User: What chemical problem does the protein component of ribonuclease P from Rhodobacterales pose for an antibody Fv?

Model: The site mixes lysines and arginines with polar groups, exposed backbone and hydrophobic side chains, so a binder must cover nonpolar surface without stranding charges or hydrogen-bond partners. All structures and binding effects here are computed, not measured.

User: The target is: MFFTKESQPAADPQKNILARLSSRNQFIAVSKGHRAFCKGLIVQALPQHPINGKKIRVGFTCSKKVGNAVTRNRAKRRLREVARTILPISGFSGWDYVLIGRVQTTVGVSFAELKADLRQALLTIHTSTKI

The starting Fv is: VH: EVKLVESGGGLVQPGGSLTLSCATSGFTISLFNMYWVRQTPEKRLEWVAYILSSGGDTYYSDAVKGRFTISRDNAKNTLFLQMSRLKSEDTAVYYCARQLLLGGSYWGQGTSVTVSS VL: DVVMTQTPLSLPVSLGDQASISCRSSQSVEDINGNTWLHWYLQKPGQSPKLLIYKVSNRASGVPDRFSGSGSGTDFTLKISRVEAEDLGVYFCSQEDEDLRITFGGGTKLEIK

Predicted structure:
């Protein structure tokens, strides 16, 4: 009785929905899927194998063309924040995404613009795959 | 069904101007990156320009930069190529193309432009 | 820019023969994730180019399995296992770079001898 109403920590939908891609093989697999190219980022997307469940998984990459390590880390930080904001709402359960930083634009565009780009990319990808 | 229909080609003298149109149907043009590609009389294919779905940013090949302008009207589902200061080297069939997400492009039927004195 | 070189320029065949077309790039066209944006198009007489193979080896929708693509690095091949009359036309390879710019091979005309 004493602990009955406090057992809701797993009800955080963002923690339960969004997971990270971490292995090279996961990134390679997603790279073979759909690619949407936007001003501030590139989005790759692939449906997961049915065994992997219903989470959204997301990875982040920047080529060395984006800049030095400081610049690449800044780009990835902006991509992580935009993913955290947009994917729980607009991403599809059971899909893998990779967000790829672009030279100058990923760090240069406004955060609002970067969010709009991710929404645009998701709309393009998921509208195209329904047919 | 997806359709891309180019129009506005013709015979033009060097230094002249011409605007090509590409009427699209079966998809929402604002969701896709769009291209112009041309095929020369020697049958070589050359990328000309593209416009991004996001932000509307435009990019040009070196051969046409500063002379051609790609644009689109999303409400009319129409892509445009405004060509100015035309040269004989611009003689080609011009294709409108939509980028495909898995790779490659889907092309219209083309419109012929001849630049000749 | 990446230069794409196709050979042969003309490939006469008999119906039912195997055909093989080569495409060579001036530098690797592999992206950071090992994916290669190398495509093949067929332009039939009087038509625009149509996508045949995307990313080296993937057949576009409706493309028969007698068409296959292979290759890596700078060397790529399109094969037709048994040529049919509907396969005649000009074949182009192309590459997309990471900034969406496209370059094309010079074309290979497949024709009946």
């Amino acid at each position: 009785m004493f602990f009955t109403k406090e057992s809701q920590p797993a009800a955080d939908p963002q923690k339960n929905i969004l997971a990270r891609l971490s292995s090279r093989n996961q990134f390679i697999a997603v790279s073979k899927g759909h690619r949407a190219f936007c001003k501030g980022l590139i989005v790759q997307a692939l449906p997961q194998h049915p065994i992997n469940g219903k989470k959204i998984r997301v990875g982040f990459t920047c080529s060395k063309k984006v800049g030095n390590a400081v610049t690449r880390n800044r780009a990835k930080r902006r991509l992580r924040e935009v993913a955290r904001t947009i994917l729980p709402i607009s991403g599809f359960s059971g899909w893998d995404y990779v967000l790829i930083g672009r030279v100058q634009t990923t760090v240069g565009v406004s955060f609002a613009e970067l969010k709009a780009d991710l929404r645009q990319a998701l709309l393009t990808i998921h509208t195209s795959t329904k047919i | 069904e997806v359709k891309l229909v180019e129009s506005g080609g013709g015979l033009v003298q060097p230094g002249g101007s011409l605007t090509l149109s590409c009427a699209t149907s079966g998809f929402t043009i604002s969701l896709f990156n769009m291209y112009w590609v041309r095929q020369t009389p020697e049958k070589r294919l050359e990328w000309v320009a593209y416009i991004l779905s996001s932000g509307g940013d435009t990019y040009y090949s070196d051969a046409v930069k500063g002379r051609f302008t790609i644009s689109r009207d999303n409400a009319k589902n129409t892509l445009f190529l405004q060509m100015s200061r035309l040269k004989s080297e611009d003689t080609a069939v011009y294709y409108c193309a939509r980028q495909l997400l898995l790779g490659g492009s889907y092309w219209g039927q083309g419109t012929s432009v001849t630049v000749s004195s | 820019d990446v230069v794409m070189t196709q050979t042969p320029l003309s490939l006469p065949v008999s119906l039912g023969d195997q055909a093989s077309i080569s495409c060579r790039s001036s530098q690797s066209v592999e992206d950071i994730n090992g994916n290669t944006w190398l495509h093949w198009y067929l332009q039939k007489p009087g038509q625009s180019p149509k996508l045949l193979i995307y990313k080296v080896s993937n057949r576009a929708s409706g493309v028969p399995d007698r068409f296959s693509g292979s290759g890596s690095g700078t060397d790529f091949t399109l094969k037709i296992s048994r040529v049919e009359a509907e396969d005649l036309g000009v074949y182009f390879c192309s590459q997309e770079d990471e900034d969406l710019r496209i370059t094309f091979g010079g074309g290979t005309k497949l024709e009946i001898k």

What does VH L31V do?

Model: Numbering is sequential along each chain; binder residues carry VH or VL, and the rest are the target's. VH L31, in CDR-H1, touches helix residues L123 and T127 and makes a backbone hydrogen bond to T124. Predicted binding is essentially unchanged, so the starting design remains the reference. Valine keeps these contacts and also rests on T124, suggesting that a smaller aliphatic group suffices.

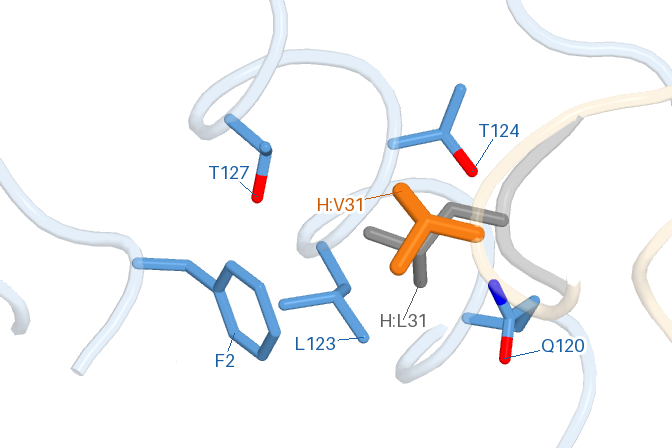
VH L31V near target L123, T124 and T127, with the old side chain gray, the new one orange and target residues blue. Here and below, any dashes link polar atoms that lie close in one sampled model; the text follows the consensus of the predictions, so the two can differ.

User: What about VH S54W?

Model: This CDR-H2 serine sits against C38 and hydrogen-bonds to the K39 backbone. The mutant is less likely to bind, by the model, and is dropped. No reliable pose emerges, so crowding by the indole is only a guess.

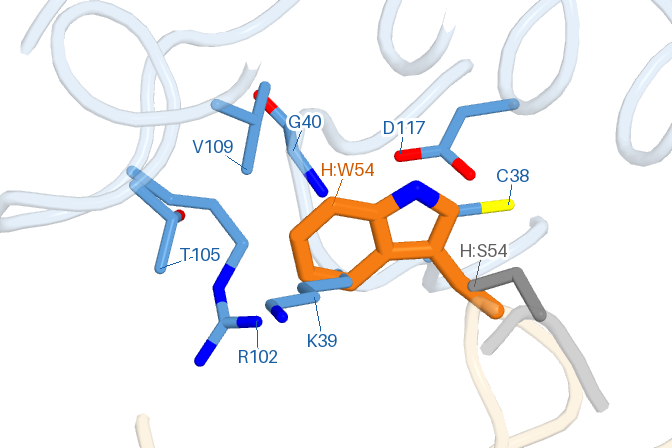
VH S54W, laid onto the earlier design's pose, near target C38 and K39.

User: And VH F32H?

Model: The CDR-H1 phenylalanine lies against T124 and S128. With histidine, the Fv is predicted to bind more tightly and becomes the reference. The imidazole hydrogen-bonds to S128, so a polar ring probably suits this hydroxyl-bearing patch. VH L100 also picks up I131, and VH L101 reaches A36.

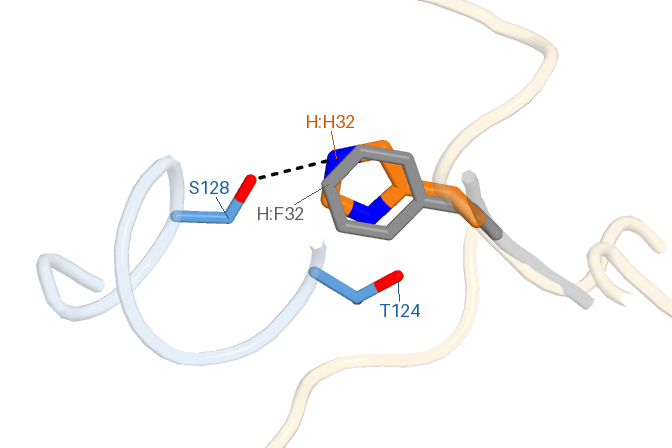
VH F32H beside target T124 and S128.

User: How does VL N33F fare?

Model: This CDR-L1 asparagine touches only S31. The mutant is predicted to bind much more tightly and takes over as the reference. Phenylalanine contacts F27, S31, Q44, T61 and I100, apparently filling a partly hydrophobic pocket between helix and strands that asparagine leaves empty.

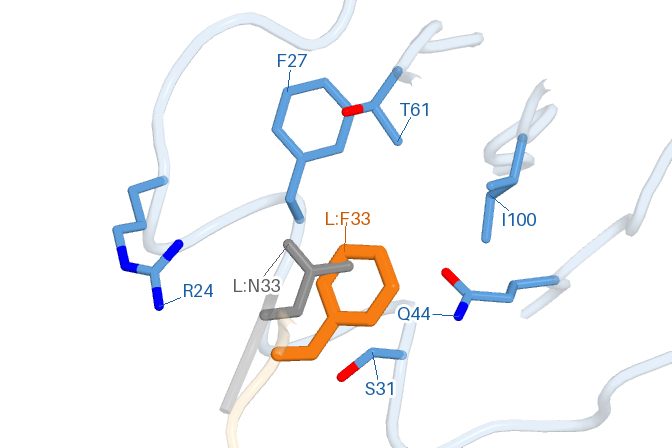
VL N33F among target F27, S31, Q44, T61 and I100.

User: What happens with VH L101Q?

Model: This CDR-H3 leucine nestles against H34, R35, T124 and I125, and its backbone pairs with that of R35. The model predicts weaker binding, so leucine stays. Glutamine hydrogen-bonds to the R35 backbone but loses the packing, and the bond from VH N33 to the F37 backbone also goes. An amide seems a poor replacement for leucine's nonpolar surface.

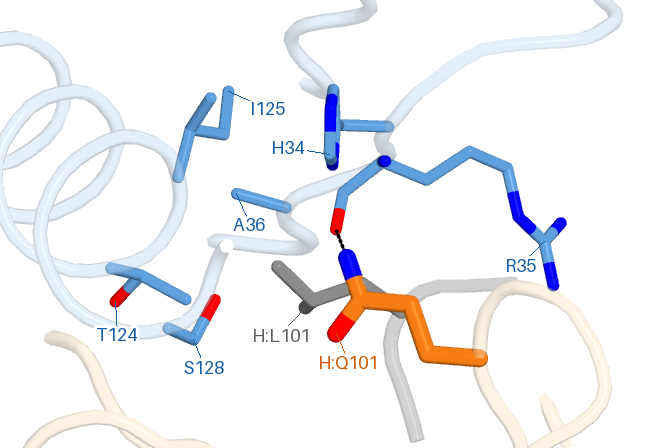
VH L101Q near target H34, R35, T124 and I125.

User: And VH L52I together with VH L101W?

Model: VH L52, in CDR-H2, rests on F37 and K39, while VH L101 has the contacts just described. The pair is predicted to bind much more weakly and is discarded. Isoleucine trades F37 for C38. Tryptophan touches R35 and S128 but loses H34, T124, I125 and the backbone pairing. It may be too bulky, though either substitution could contribute.

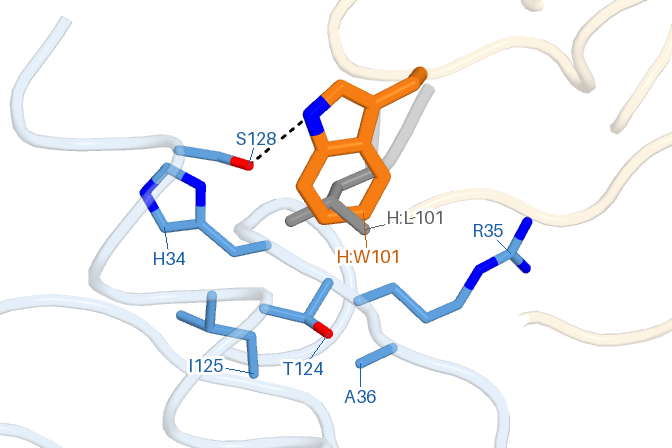
VH L101W near target H34, R35 and S128.

User: What about VH L100T with VL W37Y?

Model: VH L100, in CDR-H3, has no persistent target contact in the reference, and the framework residue VL W37 leans on R35. Predicted binding tightens, and both substitutions enter the reference. Threonine makes no lasting contact either, and tyrosine keeps R35. Nearby, VL I32 gains K64 and VL K55 hydrogen-bonds to the S31 backbone. The loops may settle differently, but neither substitution can be credited alone.

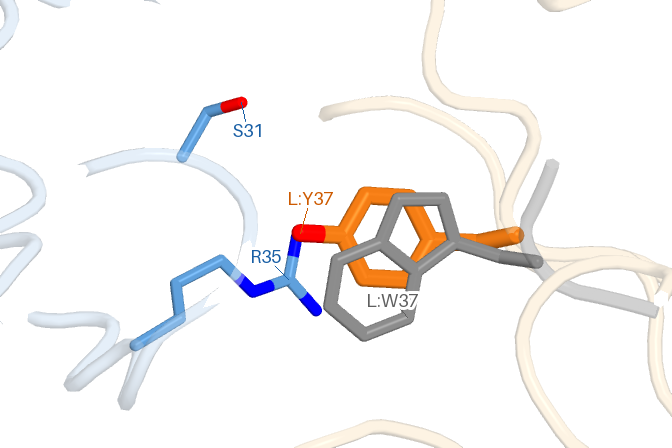
VL W37Y near target S31 and R35.

User: How about VH L101G?

Model: In the current reference, this leucine touches H34 and keeps its backbone pairing with R35. The mutant is predicted to bind far more weakly and is set aside. The pairing survives, but the H34 contact goes, as do hydrogen bonds from VL N35 to K32 and VL K55 to S31. Leucine probably both supplies packing and steadies the loop.

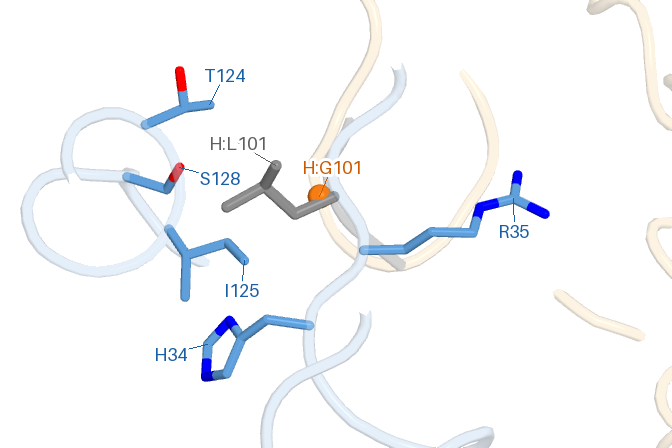
VH L101G near target H34 and R35.

User: What does VL K55E do?

Model: This CDR-L2 lysine hydrogen-bonds to the S31 backbone. Much weaker binding is predicted, so lysine is kept. Glutamate forms a salt bridge with R35, but it cannot donate the old hydrogen bond, and VL F33 loses Q44 and I100. The new charge pair may pull the Fv out of position.

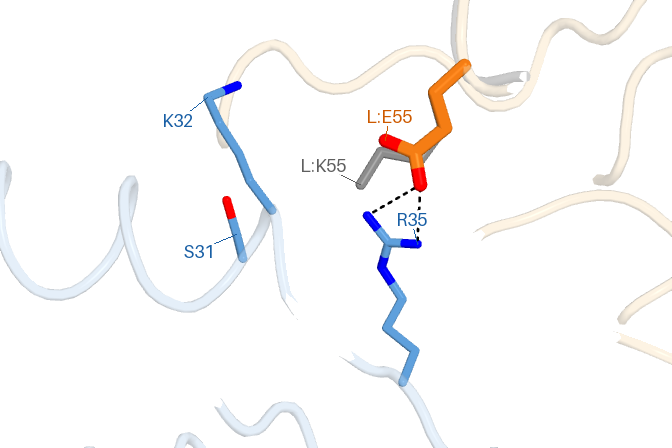
VL K55E near target S31, K32 and R35.

User: And VH L31Q?

Model: The leucine now touches L123, with its backbone bonded to T124. This mutant is predicted to bind more weakly, leaving the reference unchanged. Glutamine keeps both interactions, packs against T124 and hydrogen-bonds to T127, but neighboring VH S30 loses its backbone bond to Q120. The longer side chain may shift the loop.

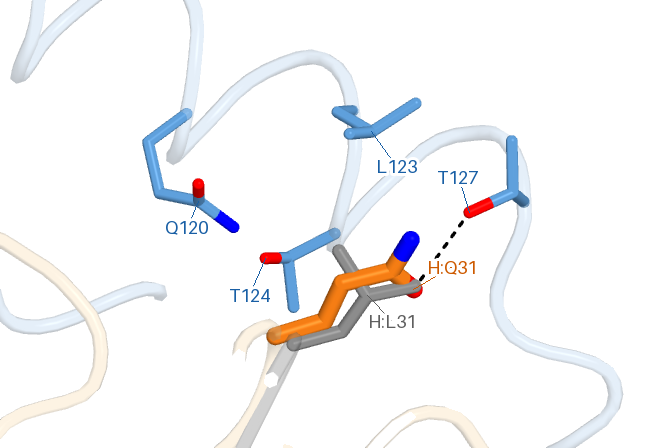
VH L31Q near target Q120, L123, T124 and T127.

User: What about VL F33Y?

Model: The phenylalanine sits among F27, S31, Q44, T61 and I100. By the model, the tyrosine mutant is far less likely to bind, and it is not kept. Its pose is too uncertain to read, but the pocket may lack room or a partner for the hydroxyl.

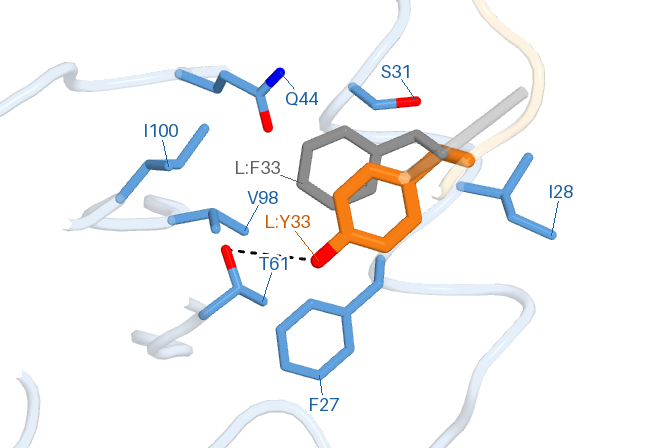
VL F33Y near target F27, I28, V98 and I100.

User: And VL F33N?

Model: This replaces the same pocket-filling ring with the original asparagine. Predicted binding weakens, so phenylalanine remains. Asparagine reaches only S31, which supports the idea that filling the pocket matters.

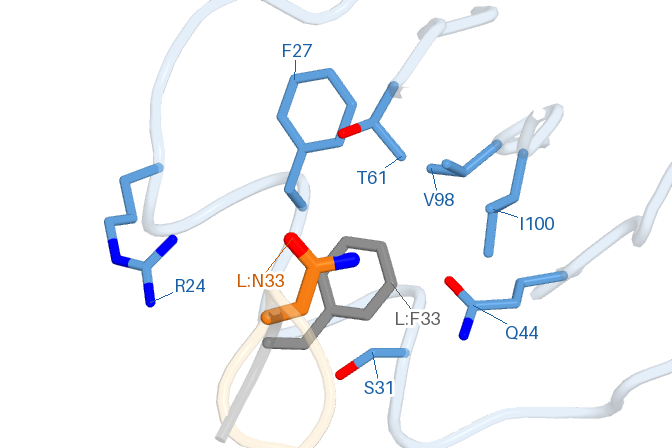
VL F33N near target F27, S31, T61 and I100.

User: How does VH L31K do?

Model: Again the starting point is leucine against L123, with a backbone bond to T124. The lysine mutant is predicted to bind more weakly and is passed over. Both interactions persist, but the bond from VH S30 to Q120 disappears, as with glutamine. A long polar side chain seems to fit less well than leucine or valine.

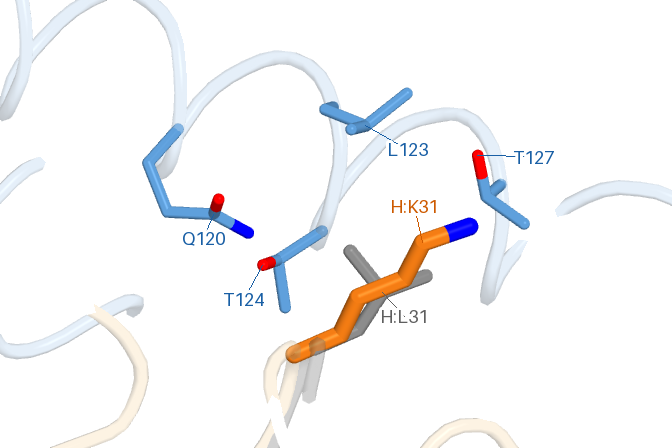
VH L31K near target Q120, L123 and T124.

User: And VH L31F with VH L52F?

Model: These leucines cover L123 and the F37 and K39 patch, respectively. The model predicts far weaker binding, and neither substitution is kept. The rings add contacts with T127 and C38, yet the hydrogen bonds from VH S30 to Q120 and VL K55 to S31 are lost. Extra bulk may displace the Fv, but the blame cannot be divided.

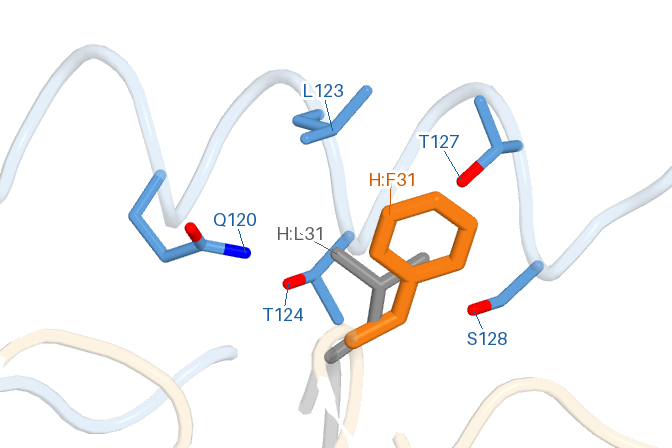
VH L31F near target L123, T124 and T127.

User: Which design comes out best?

Model: The one carrying VH F32H, VH L100T, VL N33F and VL W37Y. It is predicted to bind much more tightly than the start, with a confidently modelled interface.

Its sequence is: VH: EVKLVESGGGLVQPGGSLTLSCATSGFTISLHNMYWVRQTPEKRLEWVAYILSSGGDTYYSDAVKGRFTISRDNAKNTLFLQMSRLKSEDTAVYYCARQTLLGGSYWGQGTSVTVSS VL: DVVMTQTPLSLPVSLGDQASISCRSSQSVEDIFGNTYLHWYLQKPGQSPKLLIYKVSNRASGVPDRFSGSGSGTDFTLKISRVEAEDLGVYFCSQEDEDLRITFGGGTKLEIK

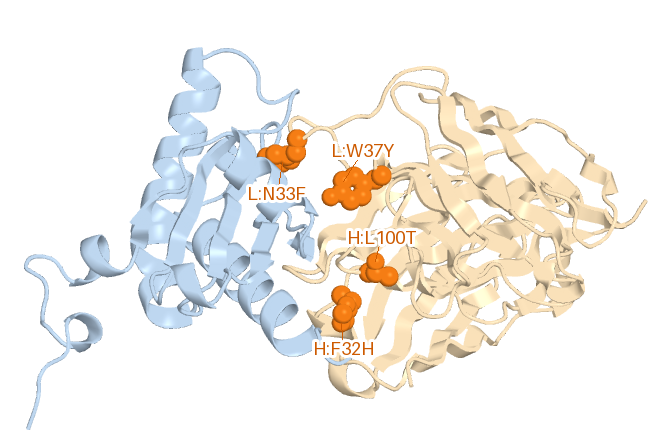
The final complex, with the target pale blue, the binder pale orange and side chains that differ from the start as orange spheres.

User: What does this target want from a binder?

Model: The predictions favor phenylalanine at VL 33 for the pocket by F27 and I100, leucine at VH 101 against H34, and histidine at VH 32 to bond with S128. They also favor a compact aliphatic group at VH 31, serine over tryptophan at VH 54, and lysine at VL 55 for the S31 backbone. VH T100 and VL Y37 are supported only as a pair. Salt bridges from VH D57 to K39, VL E96 to R35 and VL D99 to R102 persist, though no mutant tests them.

The predictions argue against tyrosine or asparagine at VL 33, glycine or glutamine at VH 101, long polar groups at VH 31 and glutamate at VL 55. On this surface, a new salt bridge or extra bulk can come with weaker predicted binding when existing packing and backbone hydrogen bonds give way.